# Mutating a minibinder against a DUF4845 protein

A lone tryptophan sits midway along the binding site of our target, a DUF4845 domain-containing protein from Gemmatimonadota. To one side lies a greasy helix, and to the other a patch crowded with charges.

The target sequence: MVTHRGTRWRNRRGMTRIGCLFGLLLFVTGVYYGVNIGSVYMRYWRLVDEMRGQAKVAPGIDDDAIRRRLLHKIEDLGLPEEARKLSINRTYRPREIRINTTYRDTLVLPFFKYIITFNPEAKQPL

The starting binder, 87 residues forming two helices: PFVIIHTIITTIKIIRRAIEETDRLQDEYVEEIKELYEEGGDKEERKEEIEKILDKLDKAKEKVRAEAVLAIHINILAGLETMLALA

A model of the two together, with the target as the first chain:
């Protein structure tokens, strides 16, 4: 009576090395693309979030303070000089503040370069 | 294929939580600033206090973002380990 159908030395055929390498390659490639695309949009999101934050506290601070903080953030993010041209508008009917700018950021992909124009804007009622 | 989808879904959840937490922090600190503005004290002293609150808010937001980035790195590494185990 033999009950030991032990190890199968030929399980290397059960390992699909080419499929595994292809899956790993896809995973690594996806991460690389994701990092590049994510980096561009992370900078955009951080600027928009700062602009929205400044807009929400606009009644307590003047336009010069808002401009200084946003310019500092733009410098910290490494955004192009175009982004430093901030438009800060306060209106009375309706009572709100609008902060906007425009800049171009480069999306670098392994085989492509795309220049994306961002128009971050924050509006907040006062 | 399922590992990749799981990793993507988990990453999206991490990002959503980070966005929700930064929005919560923003609203919390904005209310604090509005209370200072309503007190009507010395205008220059109020400006200094608002700047301190904004600096604290900025640091809190960056902490949330850093924690989210770390969680994403851990999730990607877990996905990679799972992919290697299936090989």
């Amino acid at each position: 009576m033999v009950t030991h159908r032990g190890t199968r030395w030929r399980n290397r055929r059960g390992m699909t090395r080419i499929g595994c390498l292809f899956g790993l390659l896809l995973f690594v490639t996806g991460v690389y693309y994701g990092v590049n695309i994510g980096s561009v949009y992370m900078r955009y999101w951080r600027l928009v979030d700062e602009m929205r934050g400044q807009a929400k506290v606009a009644p307590g601070i003047d336009d010069d303070a808002i401009r200084r903080r946003l310019l500092h953030k733009i410098e910290d993010l490494g955004l192009p000089e175009e982004a430093r041209k901030l438009s800060i508008n306060r209106t009375y009917r309706p009572r709100e503040i609008r902060i906007n700018t425009t800049y171009r950021d480069t999306l670098v992909l392994p085989f492509f370069k795309y220049i994306i124009t961002f128009n971050p804007e924050a509006k907040q009622p006062l | 294929p399922f590992v990749i989808i799981h990793t993507i879904i988990t990453t999206i959840k991490i990002i959503r939580r980070a966005i929700e937490e930064t929005d919560r922090l923003q609203d919390e600190y904005v209310e604090e600033i509005k209370e200072l503005y309503e007190e009507g004290g010395d205008k220059e002293e109020r400006k200094e206090e608002i700047e301190k609150i904004l600096d604290k808010l900025d640091k809190a937001k960056e902490k949330v973002r850093a924690e989210a980035v770390l969680a994403i790195h851990i999730n990607i590494l877990a996905g990679l380990e799972t992919m290697l185990a299936l090989a």

All structures and binding changes here come from computation, with nothing measured in the lab. Each trial mutates the template, meaning the best binder so far.

Trial 1. Which way do Asp55 to Ala and Glu62 to Lys, in the second helix, shift predicted affinity? Result: downward. Asp55 pairs with the target's Arg69, and Glu62 with its Arg46 and Lys73. The variant has no reliable pose, but removing both acids and adding a positive charge plausibly suits this basic patch poorly.

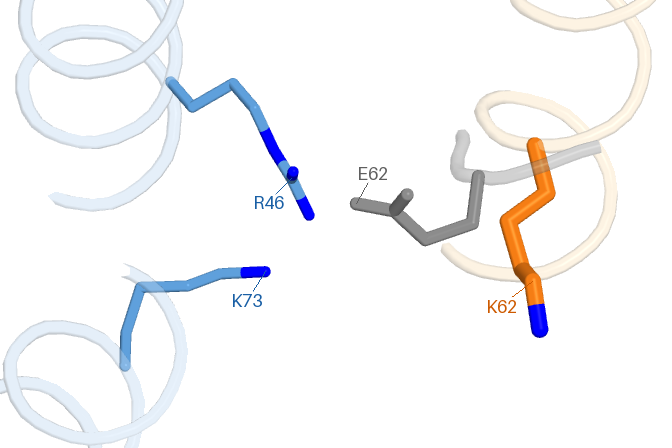
Glu62 to Lys beside target Arg46 and Lys73, with the old side chain gray, the new one orange and target residues blue. Dashes in these pictures mark polar contacts in a single prediction; the description keeps to bonds found in a majority of the models.

Trial 2. Does Gln26 to Asn, in the first helix, leave modelled binding better or worse? Result: about equal. The shorter amide trades packing on target Lys56 for a hydrogen bond to target Asp49, while binder Arg65 loses contact with target Trp45 and Asp49. Gains and losses may cancel, and the template stays.

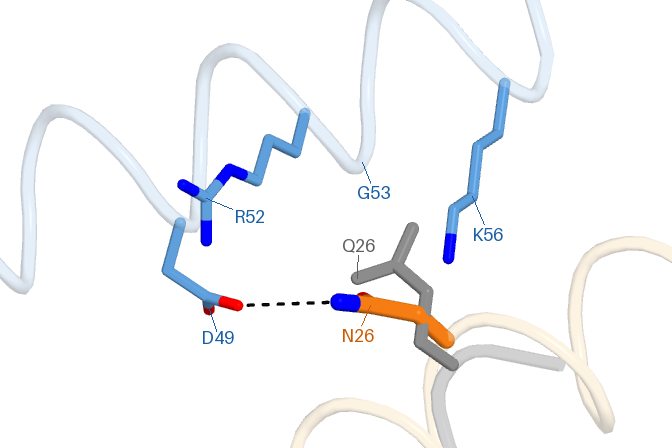
Gln26 to Asn near target Asp49 and Lys56.

Trial 3. Do Glu62 to Leu and Arg65 to Ala make a weaker or stronger partner? Result: much weaker, by prediction. The model cannot place this variant with confidence. Glu62's salt bridges are no longer possible, and alanine is probably too short to replace Arg65, which lies against target Met42, Trp45 and Arg46 and pairs with Asp49.

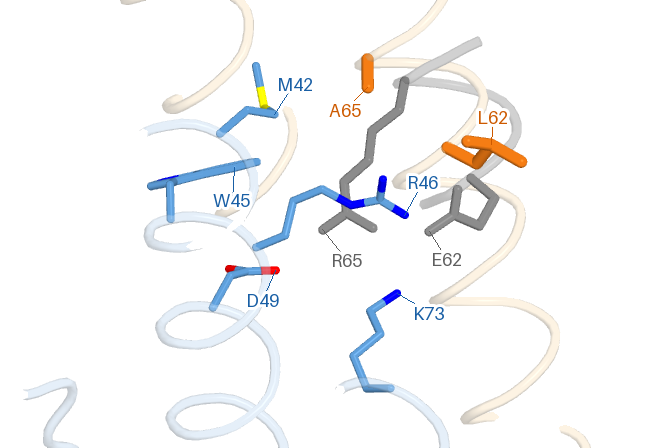
Glu62 to Leu and Arg65 to Ala by target Trp45, Arg46 and Lys73.

Trial 4. Where does computed affinity go with Glu62 to Gln and Gly79 to Tyr? Result: down, with no dependable pose. Glutamine keeps glutamate's shape without its charge, while tyrosine adds bulk where glycine only grazes target Phe27. Every replacement of Glu62 has fared badly, though always alongside another mutation.

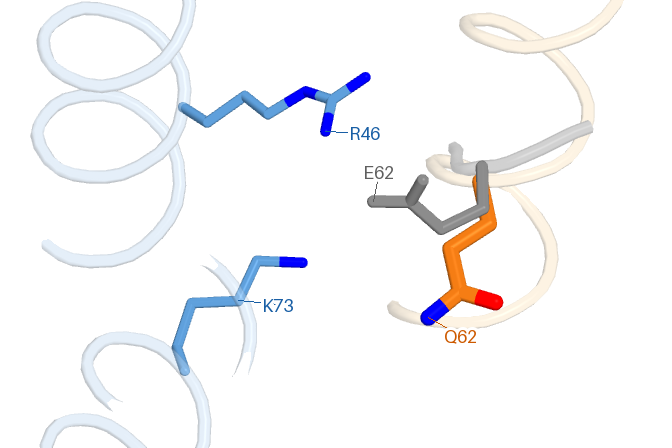
Glu62 to Gln facing target Arg46 and Lys73.

Trial 5. Is binding better or worse with Ile33 to Tyr and Lys34 to Gln? Result: far worse in the model, and the pose is uncertain. Ile33 rests on target Val57, whereas Lys34 has no lasting contact. An aromatic ring may be too large for that spot, but the two effects cannot be separated.

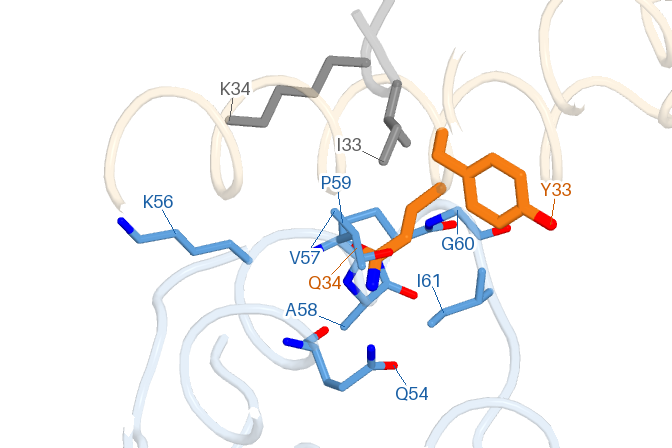
Ile33 to Tyr and Lys34 to Gln, overlaid on the template's pose near target Val57 and Pro59.

Trial 6. Is the variant with Tyr37 to Gln and Lys47 to Arg a weaker or stronger partner? Result: neither, the prediction suggests. Gln37 still touches target Gly60, and its hydrogen bond to the target backbone moves from Pro59 to Val57. Position 47 loses its salt bridge to target Asp62 and approaches the like-charged Arg68. This region seems to tolerate rearrangement, and the template is unchanged.

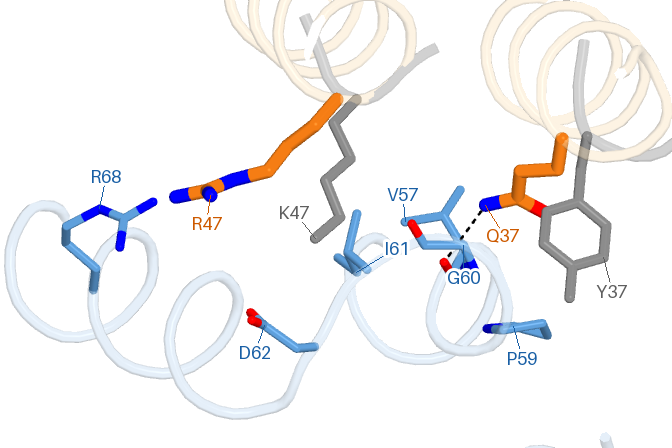
Tyr37 to Gln and Lys47 to Arg around target Val57, Gly60, Asp62 and Arg68.

Trial 7. In which direction does Leu86 to Gln, near the binder's C-terminus, move affinity? Result: upward in the model, making this the new template. Leucine has no stable target contact, and glutamine merely brushes target Cys20. The benefit may be indirect, since binder Glu51 gains a salt bridge to target Arg68 and binder Met83 now reaches target Leu24.

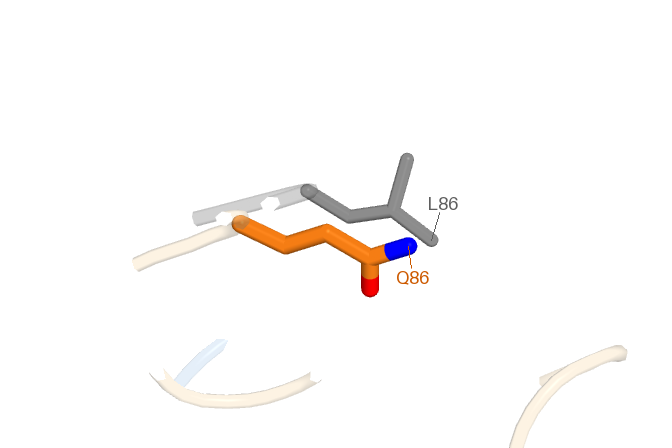
Leu86 to Gln, with no target residue near enough to draw.

Trial 8. Do Leu54 to Glu and Arg65 to Ile leave binding better or worse? Result: worse, as computed. Glu54 keeps leucine's packing on target Arg69 and adds a salt bridge, but binder Glu51 and Asp55 lose theirs, so the acids may be competing. Ile65 keeps only target Arg46, giving up Met42, Trp45 and Asp49.

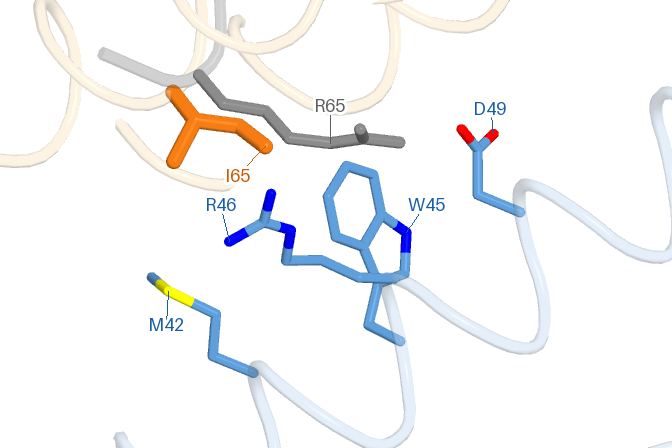
Arg65 to Ile among target Met42, Trp45, Arg46 and Asp49.

Trial 9. Do Lys34 to Leu and Met83 to Glu give a weaker or stronger partner? Result: stronger, by prediction, and both join the template. Leu34 settles against target Pro59, a natural nonpolar pairing that lysine lacked. Position 83 moves from target Gly23 and Leu24 to Phe27, perhaps using glutamate's hydrocarbon stem. Binder Val3 also gains contact with that ring. Neither mutation can claim the credit alone.

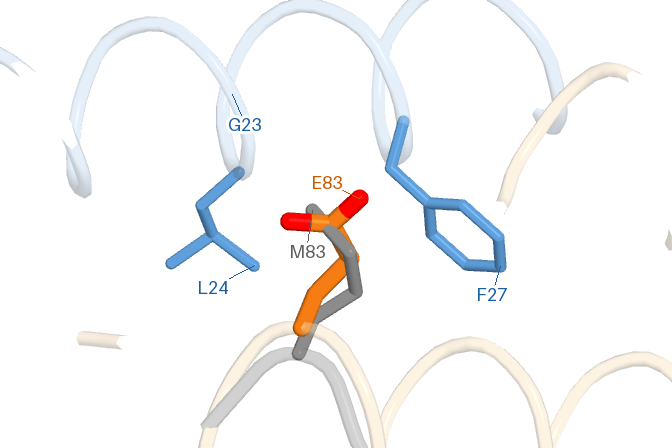
Met83 to Glu alongside target Gly23, Leu24 and Phe27.

Trial 10. How do Arg65 to Lys and Leu80 to Phe shift expected affinity? Result: sharply downward. Lys65 still touches target Trp45 and pairs with Asp49, but stops packing on Arg46. Phe80 extends leucine's contact with target Phe27 to Leu24 and Val28. These modest changes do not explain so large a drop.

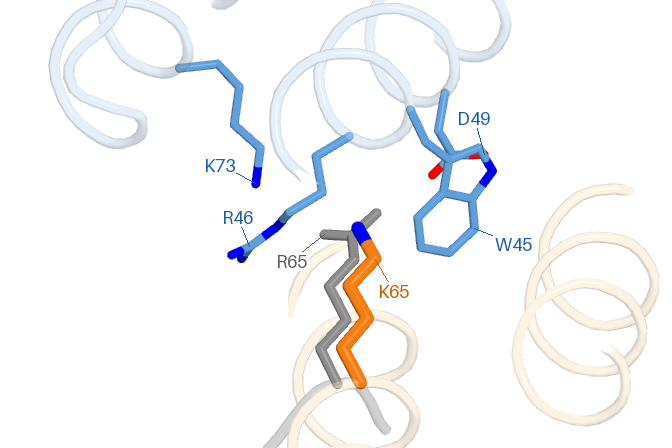
Arg65 to Lys near target Trp45, Arg46 and Asp49.

Trial 11. Is modelled binding better or worse after Ile50 to Met and Leu80 to Gln? Result: much worse, with no trustworthy pose. In the template, Ile50 sits against target Gly60 and Ile61, and Leu80 against Phe27. A flexible methionine and a polar glutamine may each fit these nonpolar surfaces less well.

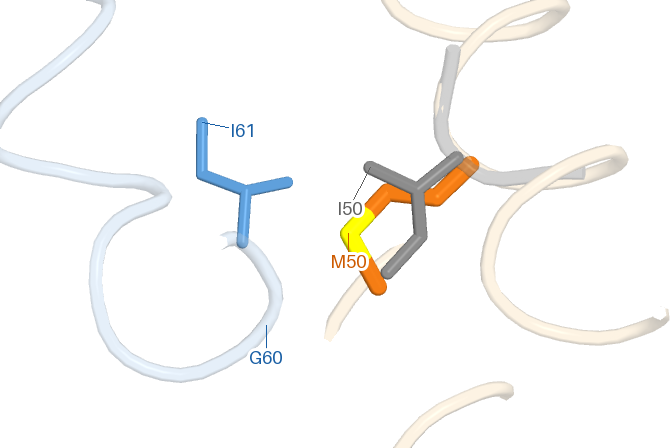
Ile50 to Met beside target Gly60 and Ile61.

Trial 12. Is the Thr22 to Val variant a weaker or stronger partner? Result: apparently neither, in the model. Swapping a hydroxyl for a methyl turns a glancing touch on target Trp45 into real packing. That seems to add little, and Thr22 stays.

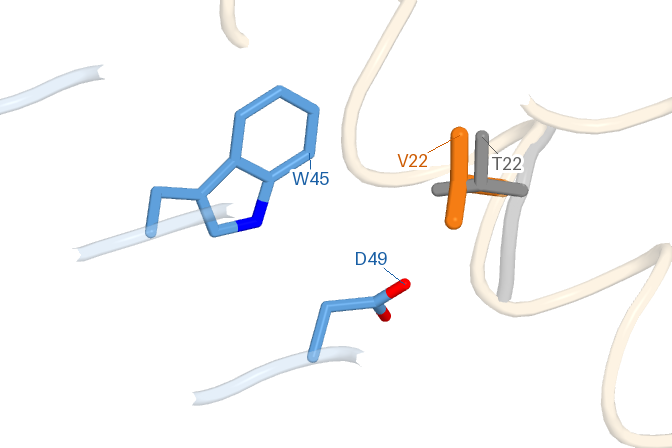
Thr22 to Val next to target Trp45.

Trial 13. Which way does affinity move with Asp23 to Ser and Ile76 to Arg? Result: steeply down, by prediction. Serine removes a negative charge near target Asp49, which looks harmless. Arg76, however, only skims target Phe27, Val31 and Val35, where isoleucine nestles on Val31, and binder Val3 loses its hold on Phe27. An arginine on this greasy surface is the likelier cause.

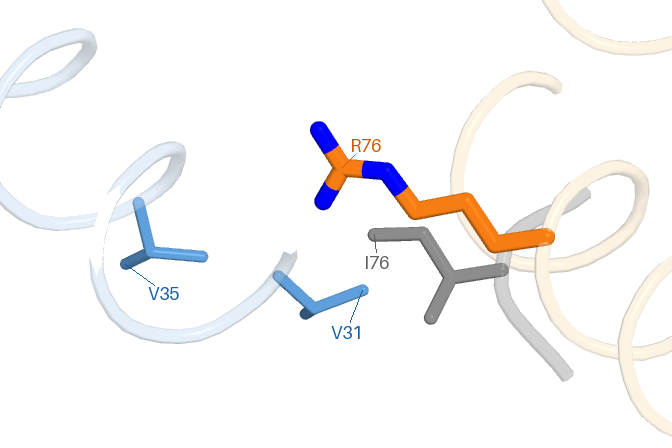
Ile76 to Arg by target Val31 and Val35.

Trial 14. Do Leu34 to Val and Asp55 to Pro leave computed binding better or worse? Result: far worse. The shorter valine no longer reaches target Pro59. Proline removes a salt bridge to target Arg69 and may distort the second helix, which would explain why binder Glu51 also loses its salt bridge there.

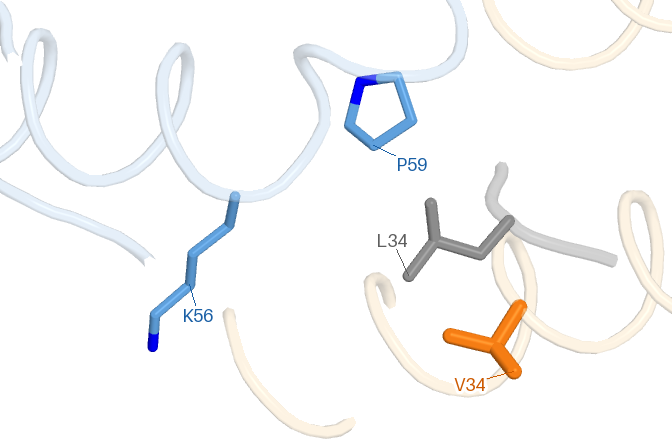
Leu34 to Val near target Lys56 and Pro59.

Trial 15. Do Ile4 to Leu and Ala87 to Leu, at opposite ends of the chain, make a weaker or stronger partner? Result: stronger in the prediction, so both carry forward. Leu4 keeps isoleucine's contacts with target Phe27 and Gly30. Leu87 reaches past target Cys20 to Leu21, and binder Glu83 picks up target Leu24. Fuller coverage of the greasy helix is a plausible reason.

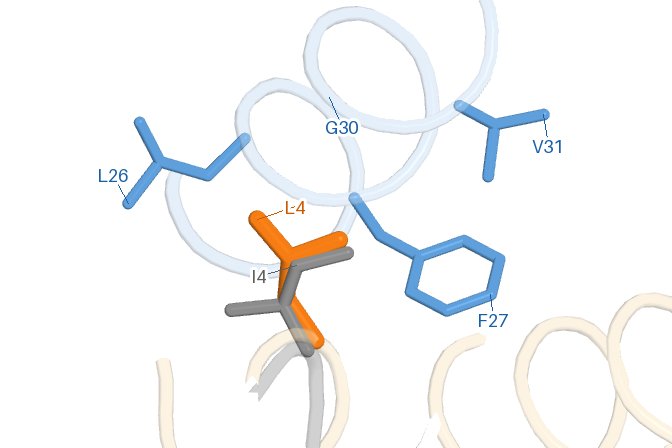
Ile4 to Leu against target Phe27 and Gly30.

Trial 16. In which direction do Val3 to Ala and Asp23 to Lys shift predicted affinity? Result: upward, and the template takes both. Ala3 keeps only a faint touch on target Phe27. Lys23 finds no steady partner, but removes the acid beside target Asp49. Relieved repulsion may contribute, although serine here did not rescue trial 13. Binder Thr22 now packs on target Trp45, while binder Arg65 gives up its salt bridge to Asp49.

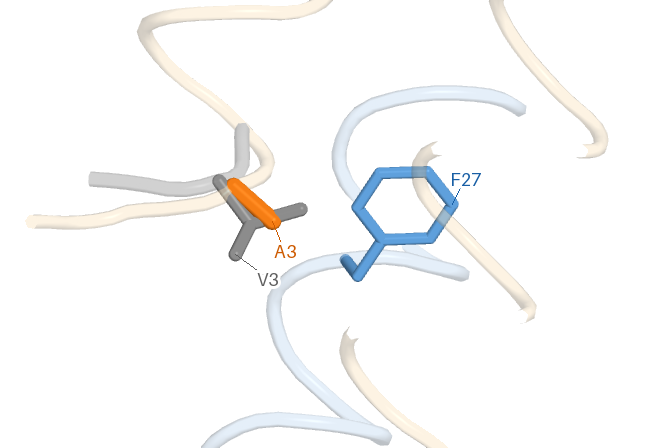
Val3 to Ala beside target Phe27.

Trial 17. Is binding better or worse with Val30 to Ala and Ile76 to Leu? Result: worse, the model indicates. Leu76 preserves the contact with target Val31, but Ala30 hardly reaches target Lys56 and Val57, which valine covers. That lost packing is the more evident explanation.

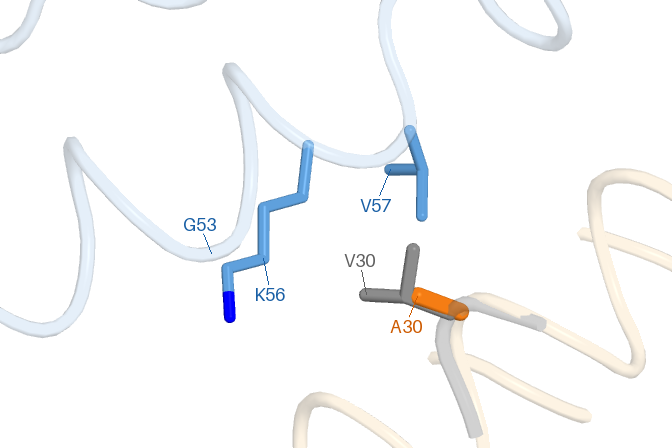
Val30 to Ala near target Lys56 and Val57.

The best design overall comes from trial 16, with a confidently modelled interface and far better predicted binding than the start. It carries Ala3, Leu4, Lys23, Leu34, Glu83, Gln86 and Leu87.

Its sequence: PFALIHTIITTIKIIRRAIEETKRLQDEYVEEILELYEEGGDKEERKEEIEKILDKLDKAKEKVRAEAVLAIHINILAGLETELAQL

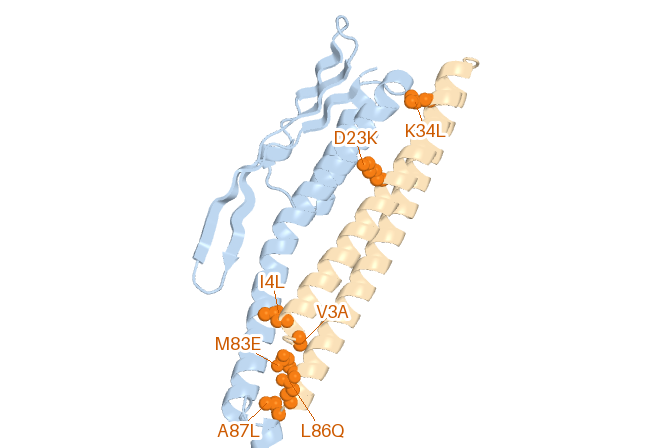
The final complex, with the target pale blue, the binder pale orange and side chains changed from the start as orange spheres.

What does this target want? Most mutations came in pairs, so preferences at single positions are inferences. Along the target's greasy helix, from Cys20 to Val31, the predictions favor aliphatic side chains at binder positions 4, 76, 80, 84 and 87, with glutamate accepted at 83. At target Val57 and Pro59, they favor the reach of binder Val30, Ile33 and Leu34. Binder Ile19 and Thr22 cover target Trp45.

In the charged patch, the predictions favor binder acids at 51, 55 and 58 for target Arg69, and at 62 for Arg46 and Lys73. Binder Asp27 pairs with target Lys56, binder Lys61 pairs with target Asp49, and binder Arg65 fares better than any variant replacing it.

On the binder, the predictions argue against stripping the acids from 55 and 62, shrinking 30 or 34, and putting an aromatic ring at 33 or 80. Polar side chains at 76 or 80, proline in the second helix and perhaps an acid at 23 also look best avoided.